# Fitting a minibinder to a helical face of an ArsR regulator

A surface of leucines, valines and aromatic rings edged with charges poses a double problem: a binder has to bury the nonpolar middle while leaving the charged rim with partners or water. The surface here belonged to a DNA-binding ArsR family transcriptional regulator from Pseudomonadota, and the binder was an 82-residue helical miniprotein. Every structure and effect described here was computed by modelling the complex, and none was measured.

Target: MESIAVVNALSALAHATRLEVFRCLVRAGEGGLAAGDLAQRLDVSPSTLSHHLAQLEHAHIVTATRQSRHIFYAVNFAQVRGLLGYLIEDCCEGAPALCGFTRITTGESCHAD

Starting design: SEVEIFIELLLELFELAQILSGVSPEQADAAMESMASKMLKLFREEKKKKGKKENEKETEKLEKEAIKEAKEAFEDFLKKKS

Folding the sequences together gives this model.
């Protein structure tokens, strides 16, 4: 994952309201939540929530899906995994296998690297 | 405050790292420190790009306190889990 994408993702998440939105959507899982449900749960105006969801979507942290008259938002877990991989990679500088992330390196388990 | 938001974000991402990326309990301290350090570095660079003036000495102190608080909060979380 590119460092600029990481900066954009972190900047989008580094706000009290946007972090609460993210938490709600993480807890909701793959199905996500309708924008109206989010506004009600977070007790924010629909216009305020729409602004924050747009910033999260622009950073690719969430995805929006239209279902009939509703827009559902869900966490983009592929982007989140990329973000986490970037942030953890340096804890094992020179030895990435020590972080337990090396399942991508085929042909070897994590226990003997 | 910025410190509180940083800690909350760090803890949320770290919880996801354990769930989604398989960070083991033995790697927990190292993973937390790596995440915190990289996040702080990136946020510091972003502030420089916006031309915001900051007291670098005070900023480093706040960052060290934020990492310490995040580690303490995570340890408390693990104790409740057991």
């Amino acid at each position: 994952m590119e460092s600029i994408a990481v900066v954009n993702a972190l900047s989008a998440l580094a706000h009290a309201t946007r972090l609460e939105v993210f938490r709600c959507l993480v807890r909701a899982g793959e199905g996500g939540l309708a924008a109206g449900d989010l506004a009600q749960r977070l007790d924010v105006s629909p216009s305020t929530l729409s602004h924050h969801l747009a910033q999260l979507e622009h950073a690719h942290i969430v995805t929006a899906t239209r279902q009939s008259r509703h827009i559902f938002y869900a966490v983009n877990f592929a982007q989140v995994r990329g973000l986490l991989g970037y942030l953890i990679e340096d804890c094992c500088e020179g030895a990435p296998a020590l972080c337990g992330f090396t399942r991508i390196t085929t042909g070897e388990s994590c226990h003997a690297d | 405050s910025e410190v509180e938001i940083f800690i909350e974000l760090l803890l949320e991402l770290f919880e996801l790292a354990q769930i989604l990326s398989g960070v083991s309990p033995e790697q927990a301290d190292a993973a937390m420190e790596s995440m915190a350090s990289k996040m702080l570095k990136l946020f510091r660079e972003e502030k420089k790009k916006k031309g915001k003036k900051e007291n670098e000495k005070e900023t480093e102190k706040l960052e060290k306190e934020a990492i310490k608080e995040a580690k303490e909060a995570f340890e408390d979380f693990l104790k409740k889990k057991s």

At the outset, the binder's first helix lay along the target's Ala14, Leu19, Phe22 and Leu84, and its second crossed the target's Val7, Leu10, Leu87 and Cys91. Each variant was made from, and compared with, the best design up to that point, called the working design.

## 1. Leu9Tyr and Lys38His

The binder's Leu9 sat against the target's Leu13, Ala14 and Leu19. Its Lys38 lay along the target's Tyr86, Leu87 and Asp90, hydrogen-bonding to the Tyr86 backbone and forming a salt bridge with Asp90. Predicted affinity was far lower, and the starting design was kept. No reliable pose emerged. Tyrosine may have been too bulky, and histidine lacks lysine's reach and dependable charge, so either could have been responsible.

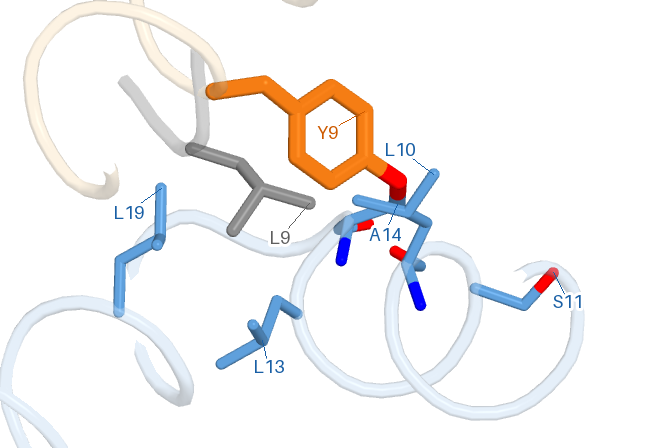
Leu9Tyr near the target's Leu13, Ala14 and Leu19, with the old side chain gray, the new one orange and target residues blue. Dashes in these pictures mark polar contacts in a single prediction; a bond that most other predictions lack is treated as absent in the text.

## 2. Ala30Tyr and Ala31Val

In the second helix, Ala30 grazed the target's Cys91, and Ala31 its Ile88 and Cys91. The calculation favored this variant, which became the working design. Tyr30 rested on the target's Cys91 and Leu98, while Val31 made only light contacts. The added nonpolar surface probably outweighed the loss of a hydrogen bond from the binder's Ser34 to the target's Leu87 backbone.

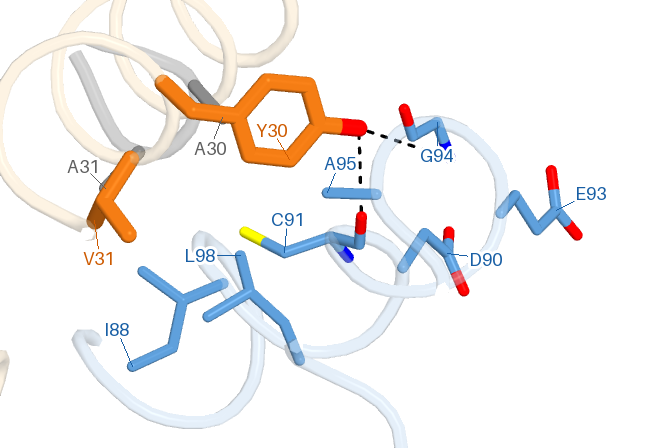
Ala30Tyr and Ala31Val with the target's Ile88, Cys91 and Leu98.

## 3. Leu9Ala, Leu20Ser and Lys38Ile

Leu9 occupied its nonpolar patch, Leu20 now leaned on the target's Arg81, and Lys38 paired with the target's Asp90. Replacing all three was strongly disfavored by the calculation and was not carried forward. The model could not place the binder with confidence, plausibly because two leucines and a salt bridge had gone at once.

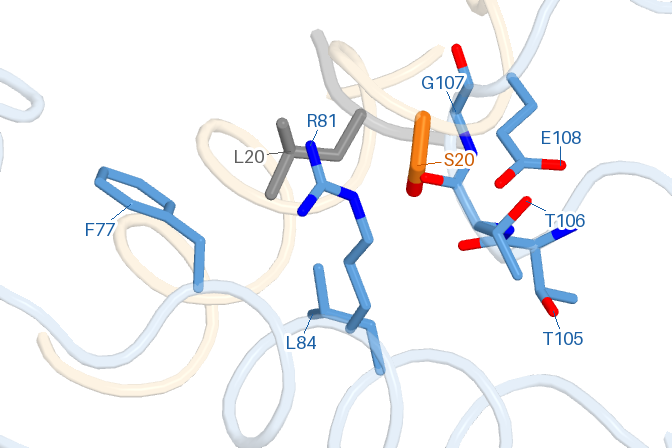
Leu20Ser, laid onto the earlier design's pose, near the target's Phe77, Arg81 and Leu84.

## 4. Leu9Thr and Leu20Ile

Leu9 spanned the target's Leu13, Ala14 and Leu19, and Leu20 met its Arg81. Predicted affinity fell, so both leucines stayed. Ile20 still reached Arg81, but Thr9 held only Leu19, and the binder's Glu8 lost its salt bridge to the target's Arg23. Threonine was probably too short and polar to fill the patch.

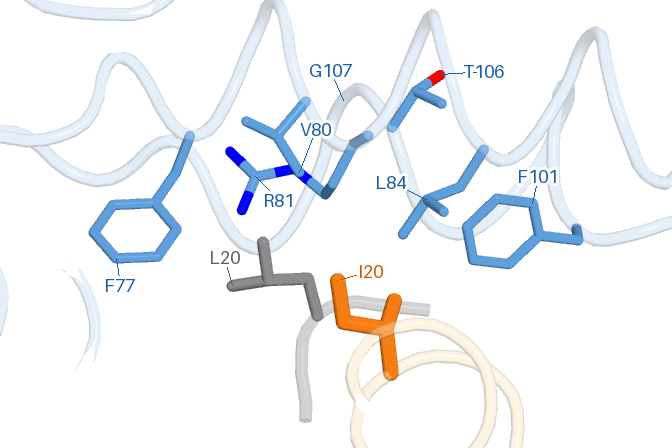
Leu20Ile beside the target's Val80, Arg81 and Leu84.

## 5. Leu20Ile and Leu42Glu

Leu20 lay against the target's Arg81, and Leu42 against its Val7. The pair was disfavored, leaving the working design unchanged. Ile20 only brushed Arg81 and the target's Leu84, whereas Glu42 kept Val7 and hydrogen-bonded to the target's Tyr86. That bond may not have repaid the cost of putting a carboxylate on nonpolar surface, though Ile20 was common to this setback and the previous one.

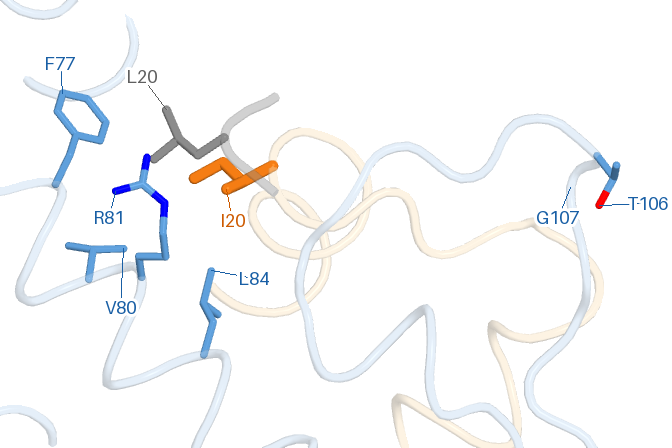
Leu20Ile with the target's Phe77, Arg81 and Leu84.

## 6. Ser21Gln and Lys38Gln

Ser21, at the end of the first helix, skimmed the target's Phe101, Ile104 and Thr105, while Lys38 bridged to its Asp90. Predicted affinity was essentially unchanged, and the variant was not adopted. Gln21 hydrogen-bonded to the target's Arg81 backbone and met its Leu84; Gln38 retained only the target's Leu87. A gain may have offset a loss, but the salt bridge was evidently dispensable in this combination.

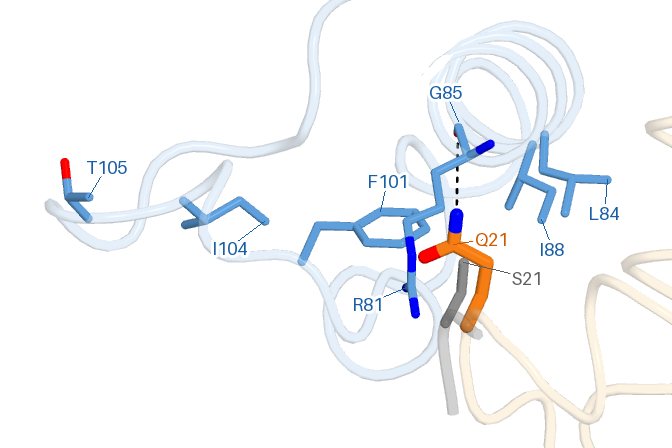
Ser21Gln among the target's Arg81, Leu84 and Phe101.

## 7. Ala17Leu and Ser21Asn

Ala17 touched the target's Leu84, and Ser21 lay at the fringe of its Phe101. Predicted affinity rose, and both mutations entered the working design. Leu17 extended across the target's Leu84, Ile88 and Phe101, and Asn21 settled against Phe101. Filling this hydrophobic space likely compensated for losing the binder's Glu8 salt bridge and the hydrogen bond from its Lys38.

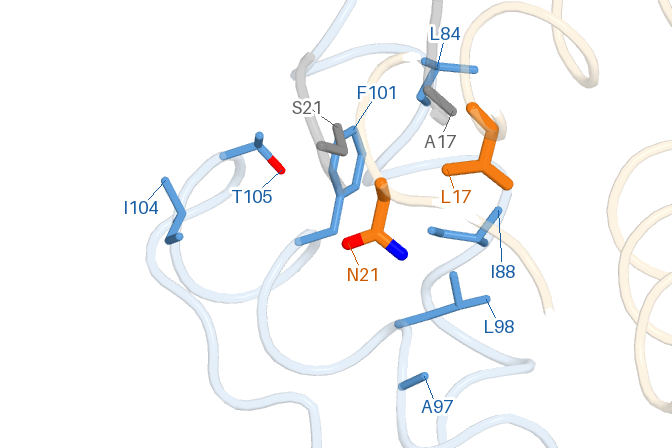
Ala17Leu and Ser21Asn with the target's Leu84, Ile88 and Phe101.

## 8. Val23Met and Ser34Gln

The loop residue Val23 was marginally in contact with the target's Leu98, as Ser34 was with its Leu87 and Cys91. The calculation disfavored the longer side chains, and neither was kept. Met23 nevertheless packed against Leu98 and Gln34 against Cys91, so the contacts do not explain the decline.

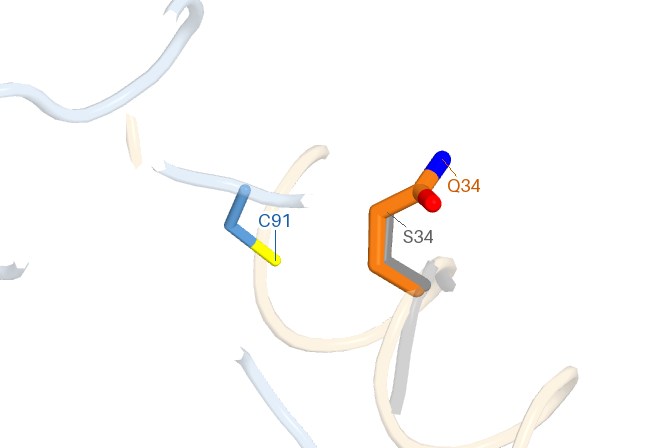
Ser34Gln next to the target's Cys91.

## 9. Glu8Gln and Leu16Asn

Glu8 now only grazed the target's Leu19 and Arg23, whereas Leu16 covered its Phe22 and Val26. This variant had much lower predicted affinity and was set aside. It gave no trustworthy pose. An amide on that hydrophobic patch would lose water without finding good partners, although Gln8 may also have contributed.

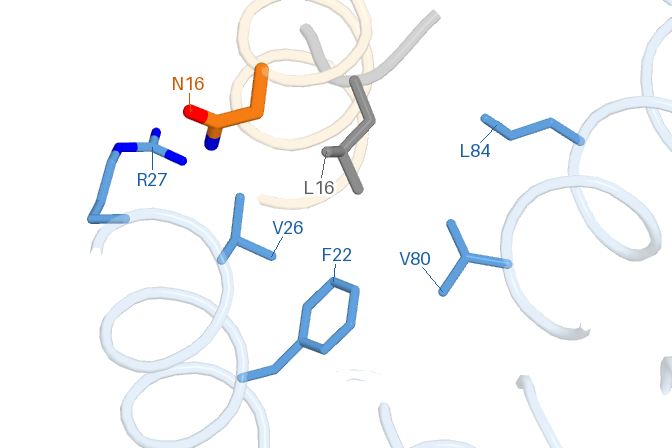
Leu16Asn, laid onto the earlier design's pose, facing the target's Phe22 and Val26.

## 10. Leu16Ile and Lys47Arg

Leu16 rested on the target's Phe22 and Val26, and Lys47 had no lasting contact with the target. The result was higher predicted affinity and a new working design. Ile16 kept both partners and added the target's Val80 and Leu84, while Arg47 stayed clear of the interface. Isoleucine's branching closer to the backbone probably suited this hollow better.

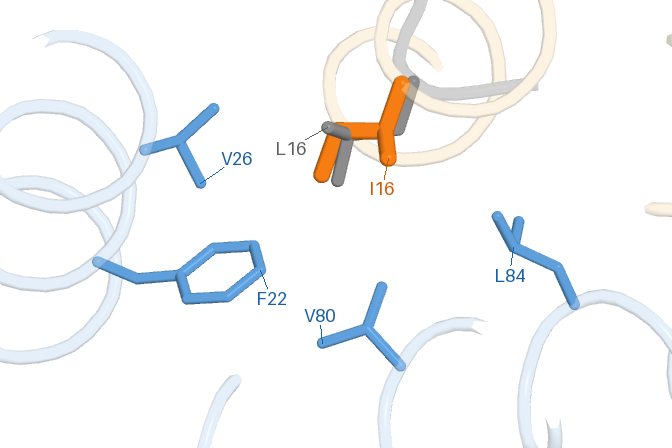
Leu16Ile amid the target's Phe22, Val26, Val80 and Leu84.

## 11. Glu15Lys, Asn21Ser and Phe77Trp

Glu15 formed a salt bridge with the target's Arg27, Asn21 met its Phe101, and the binder's Phe77 lay outside the interface. The combination was disfavored and dropped. Ser21 still touched Phe101, but neither Lys15 nor Trp77 engaged the target, and the binder's Glu12 lost the target's Phe22 and Arg27. Reversing a charge beside an arginine was a plausible cause.

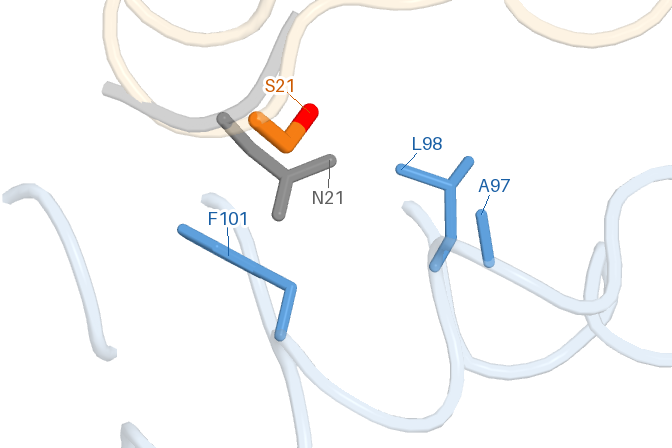
Asn21Ser near the target's Ala97, Leu98 and Phe101.

## 12. Glu12Leu and Ile16Tyr

Glu12 packed against the target's Phe22 and Arg23 and paired with both Arg23 and Arg27, while Ile16 filled the adjacent hollow. Predicted affinity was lower, so the working design stood. Leu12 touched Arg23 but could form no salt bridge. Tyr16 reached the target's Val75 and left Phe22, and the binder's Leu9 lost the target's Ala14. Lost charge pairing and an oversized ring may both have hurt.

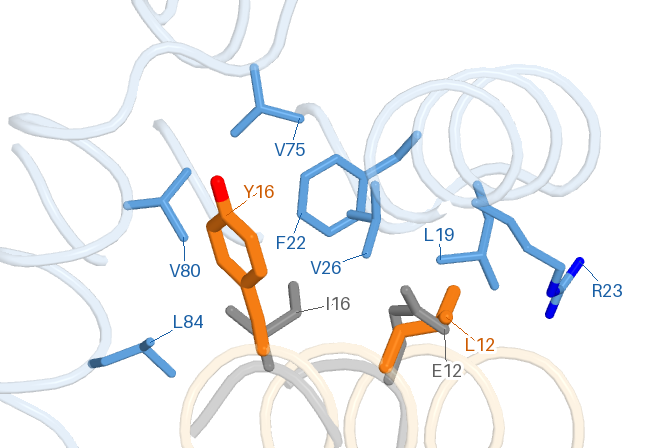
Glu12Leu and Ile16Tyr with the target's Phe22, Arg23, Val26 and Val75.

## 13. Glu2Asn, Gln27Glu and Glu46Lys

Glu2 made no steady contact, Gln27 touched the target's Ala95 and hydrogen-bonded to its Gly94 backbone, and Glu46 lay on its Val7. Favored by the calculation, all three were carried forward. Asn2 remained uninvolved, and Glu27 kept Ala95 without the hydrogen bond. Lys46 kept Val7 and added a hydrogen bond to the target's Ser11, the most visible candidate for the gain.

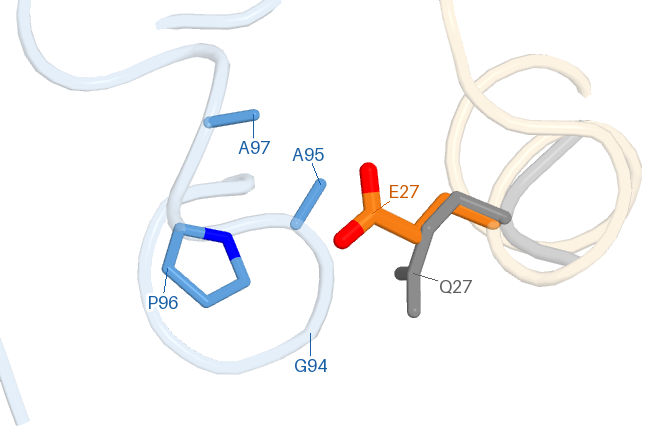
Gln27Glu beside the target's Gly94 and Ala95.

## 14. Ser34Gln and Phe43Leu

Ser34 lightly touched the target's Leu87 and Cys91, and Phe43 covered its Leu10. Predicted affinity dropped, and the variant was discarded. Gln34 again met Cys91, while Leu43 only skimmed Leu10 and the target's Ser11. Leucine may have been a poor substitute for the broad ring, but Gln34 had also appeared in an earlier disfavored variant.

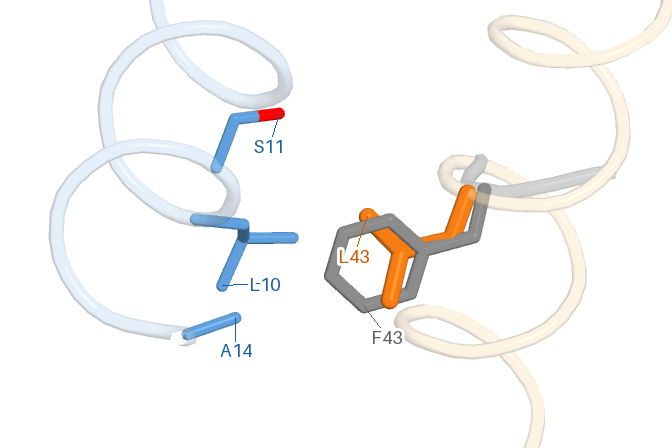
Phe43Leu facing the target's Leu10, Ser11 and Ala14.

## 15. Phe14Met and Lys46Ala

Phe14 had no persistent target contact, while Lys46 engaged the target's Val7 and Ser11. The calculation heavily disfavored this pair, and neither was retained. Ala46 lost the hydrogen bond and scarcely reached Val7, and the binder's Tyr30 and Leu42 lost the target's Ala95 and Tyr86, respectively. Shortening position 46 probably loosened the second helix, though Met14, still off the interface, could have disturbed the binder's own packing.

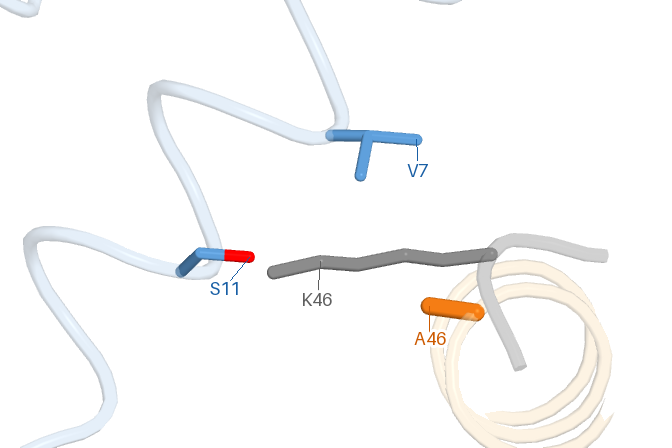
Lys46Ala with the target's Val7 and Ser11.

## 16. Gly22Pro and Phe43Leu

Gly22, in the loop after the first helix, brushed the target's Leu98, and Phe43 sat on its Leu10. Predicted affinity was far lower, and the working design remained. Pro22 grazed the target's Ala97, and Leu43 hardly reached Leu10. The binder's Asn21 and Val23 gained contacts, but its Tyr30 left the target's Ala95. Proline's rigid backbone may have reshaped the loop, compounding the loss of the aromatic ring.

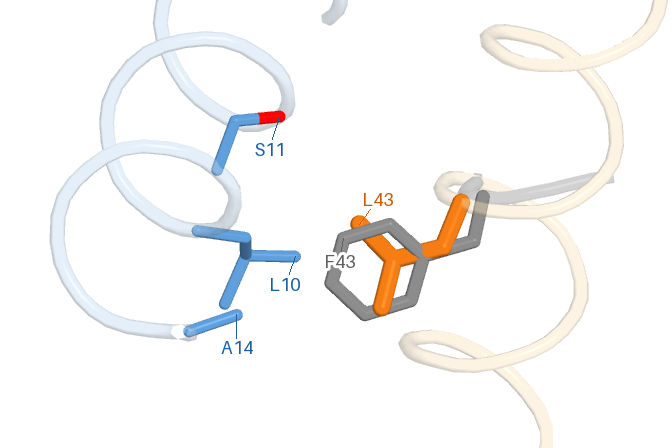
Phe43Leu near the target's Leu10, Ser11 and Ala14.

## 17. Glu8Gln, Arg44Tyr and Thr59Asn

Glu8 just reached the target's Leu19, while Arg44 and Thr59 had no regular partners on the target. A large fall in predicted affinity ruled this variant out. The new side chains behaved much like the old, and the binder's Leu9 lost the target's Ala14. So little change does not account for so large a fall.

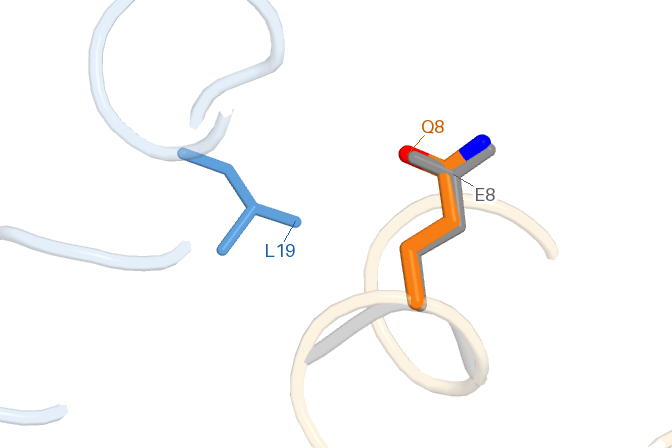
Glu8Gln beside the target's Leu19.

## 18. Phe43Leu and Glu63Thr

Phe43 lay on the target's Leu10, and Glu63, in the third helix, was away from the interface. The pair was strongly disfavored and was not kept. Leu43 did pack against Leu10 this time and Thr63 made no contact, although the binder's Tyr30 again lost the target's Ala95. The contacts explain little here, but every variant carrying Leu43 had fared worse.

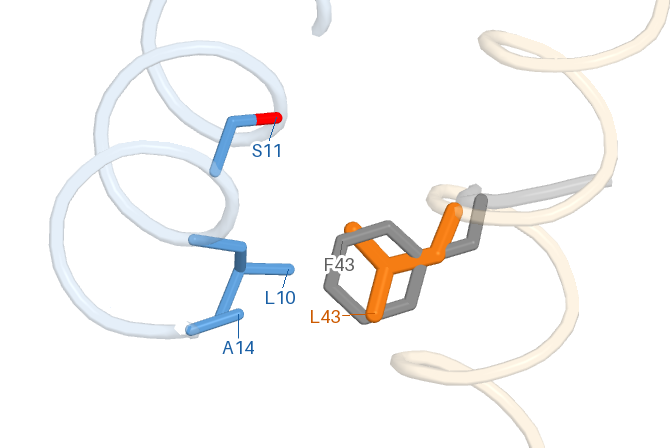
Phe43Leu with the target's Leu10, Ser11 and Ala14.

## The resulting design

The best design was variant 13, carrying Glu2Asn, Leu16Ile, Ala17Leu, Ser21Asn, Gln27Glu, Ala30Tyr, Ala31Val, Glu46Lys and Lys47Arg. Its predicted affinity was far higher than the starting design's, and its interface was modelled with confidence.

Final design: SNVEIFIELLLELFEILQILNGVSPEEADYVMESMASKMLKLFREKRKKKGKKENEKETEKLEKEAIKEAKEAFEDFLKKKS

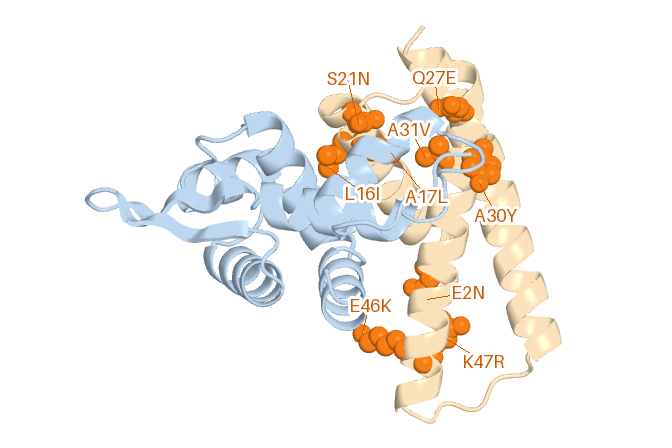
The whole final complex, with the target pale blue, the binder pale orange and side chains that differ from the start as orange spheres.

## What this target wants from a binder

The predictions favored well-fitted aliphatic side chains along the binder's first helix: Ile5 and Leu9 around the target's Ala14, Leu13 on its Leu83 and Leu84, Ile16 between its Phe22 and Leu84, and Leu17 against its Ile88 and Phe101. On the second helix, they favored Tyr30 and Val31 over the target's Cys91–Leu98 stretch, with Met35, Met39, Leu42 and Phe43 covering its Ile88, Leu87, Val7 and Leu10.

At the rim, the favored design had Glu12 paired with the target's Arg23, Lys46 bonded to its Ser11, and Lys38 paired with its Glu89 and Asp90, although glutamine at 38 was tolerated in one combination.

Because mutations always came in groups, the warnings are provisional. The predictions argued against small, polar or bulky replacements at binder positions 9 and 16, replacing Leu20, removing the acids at 8, 12 or 15, proline at 22, glutamine at 34, glutamate at 42, leucine at 43 and alanine at 46.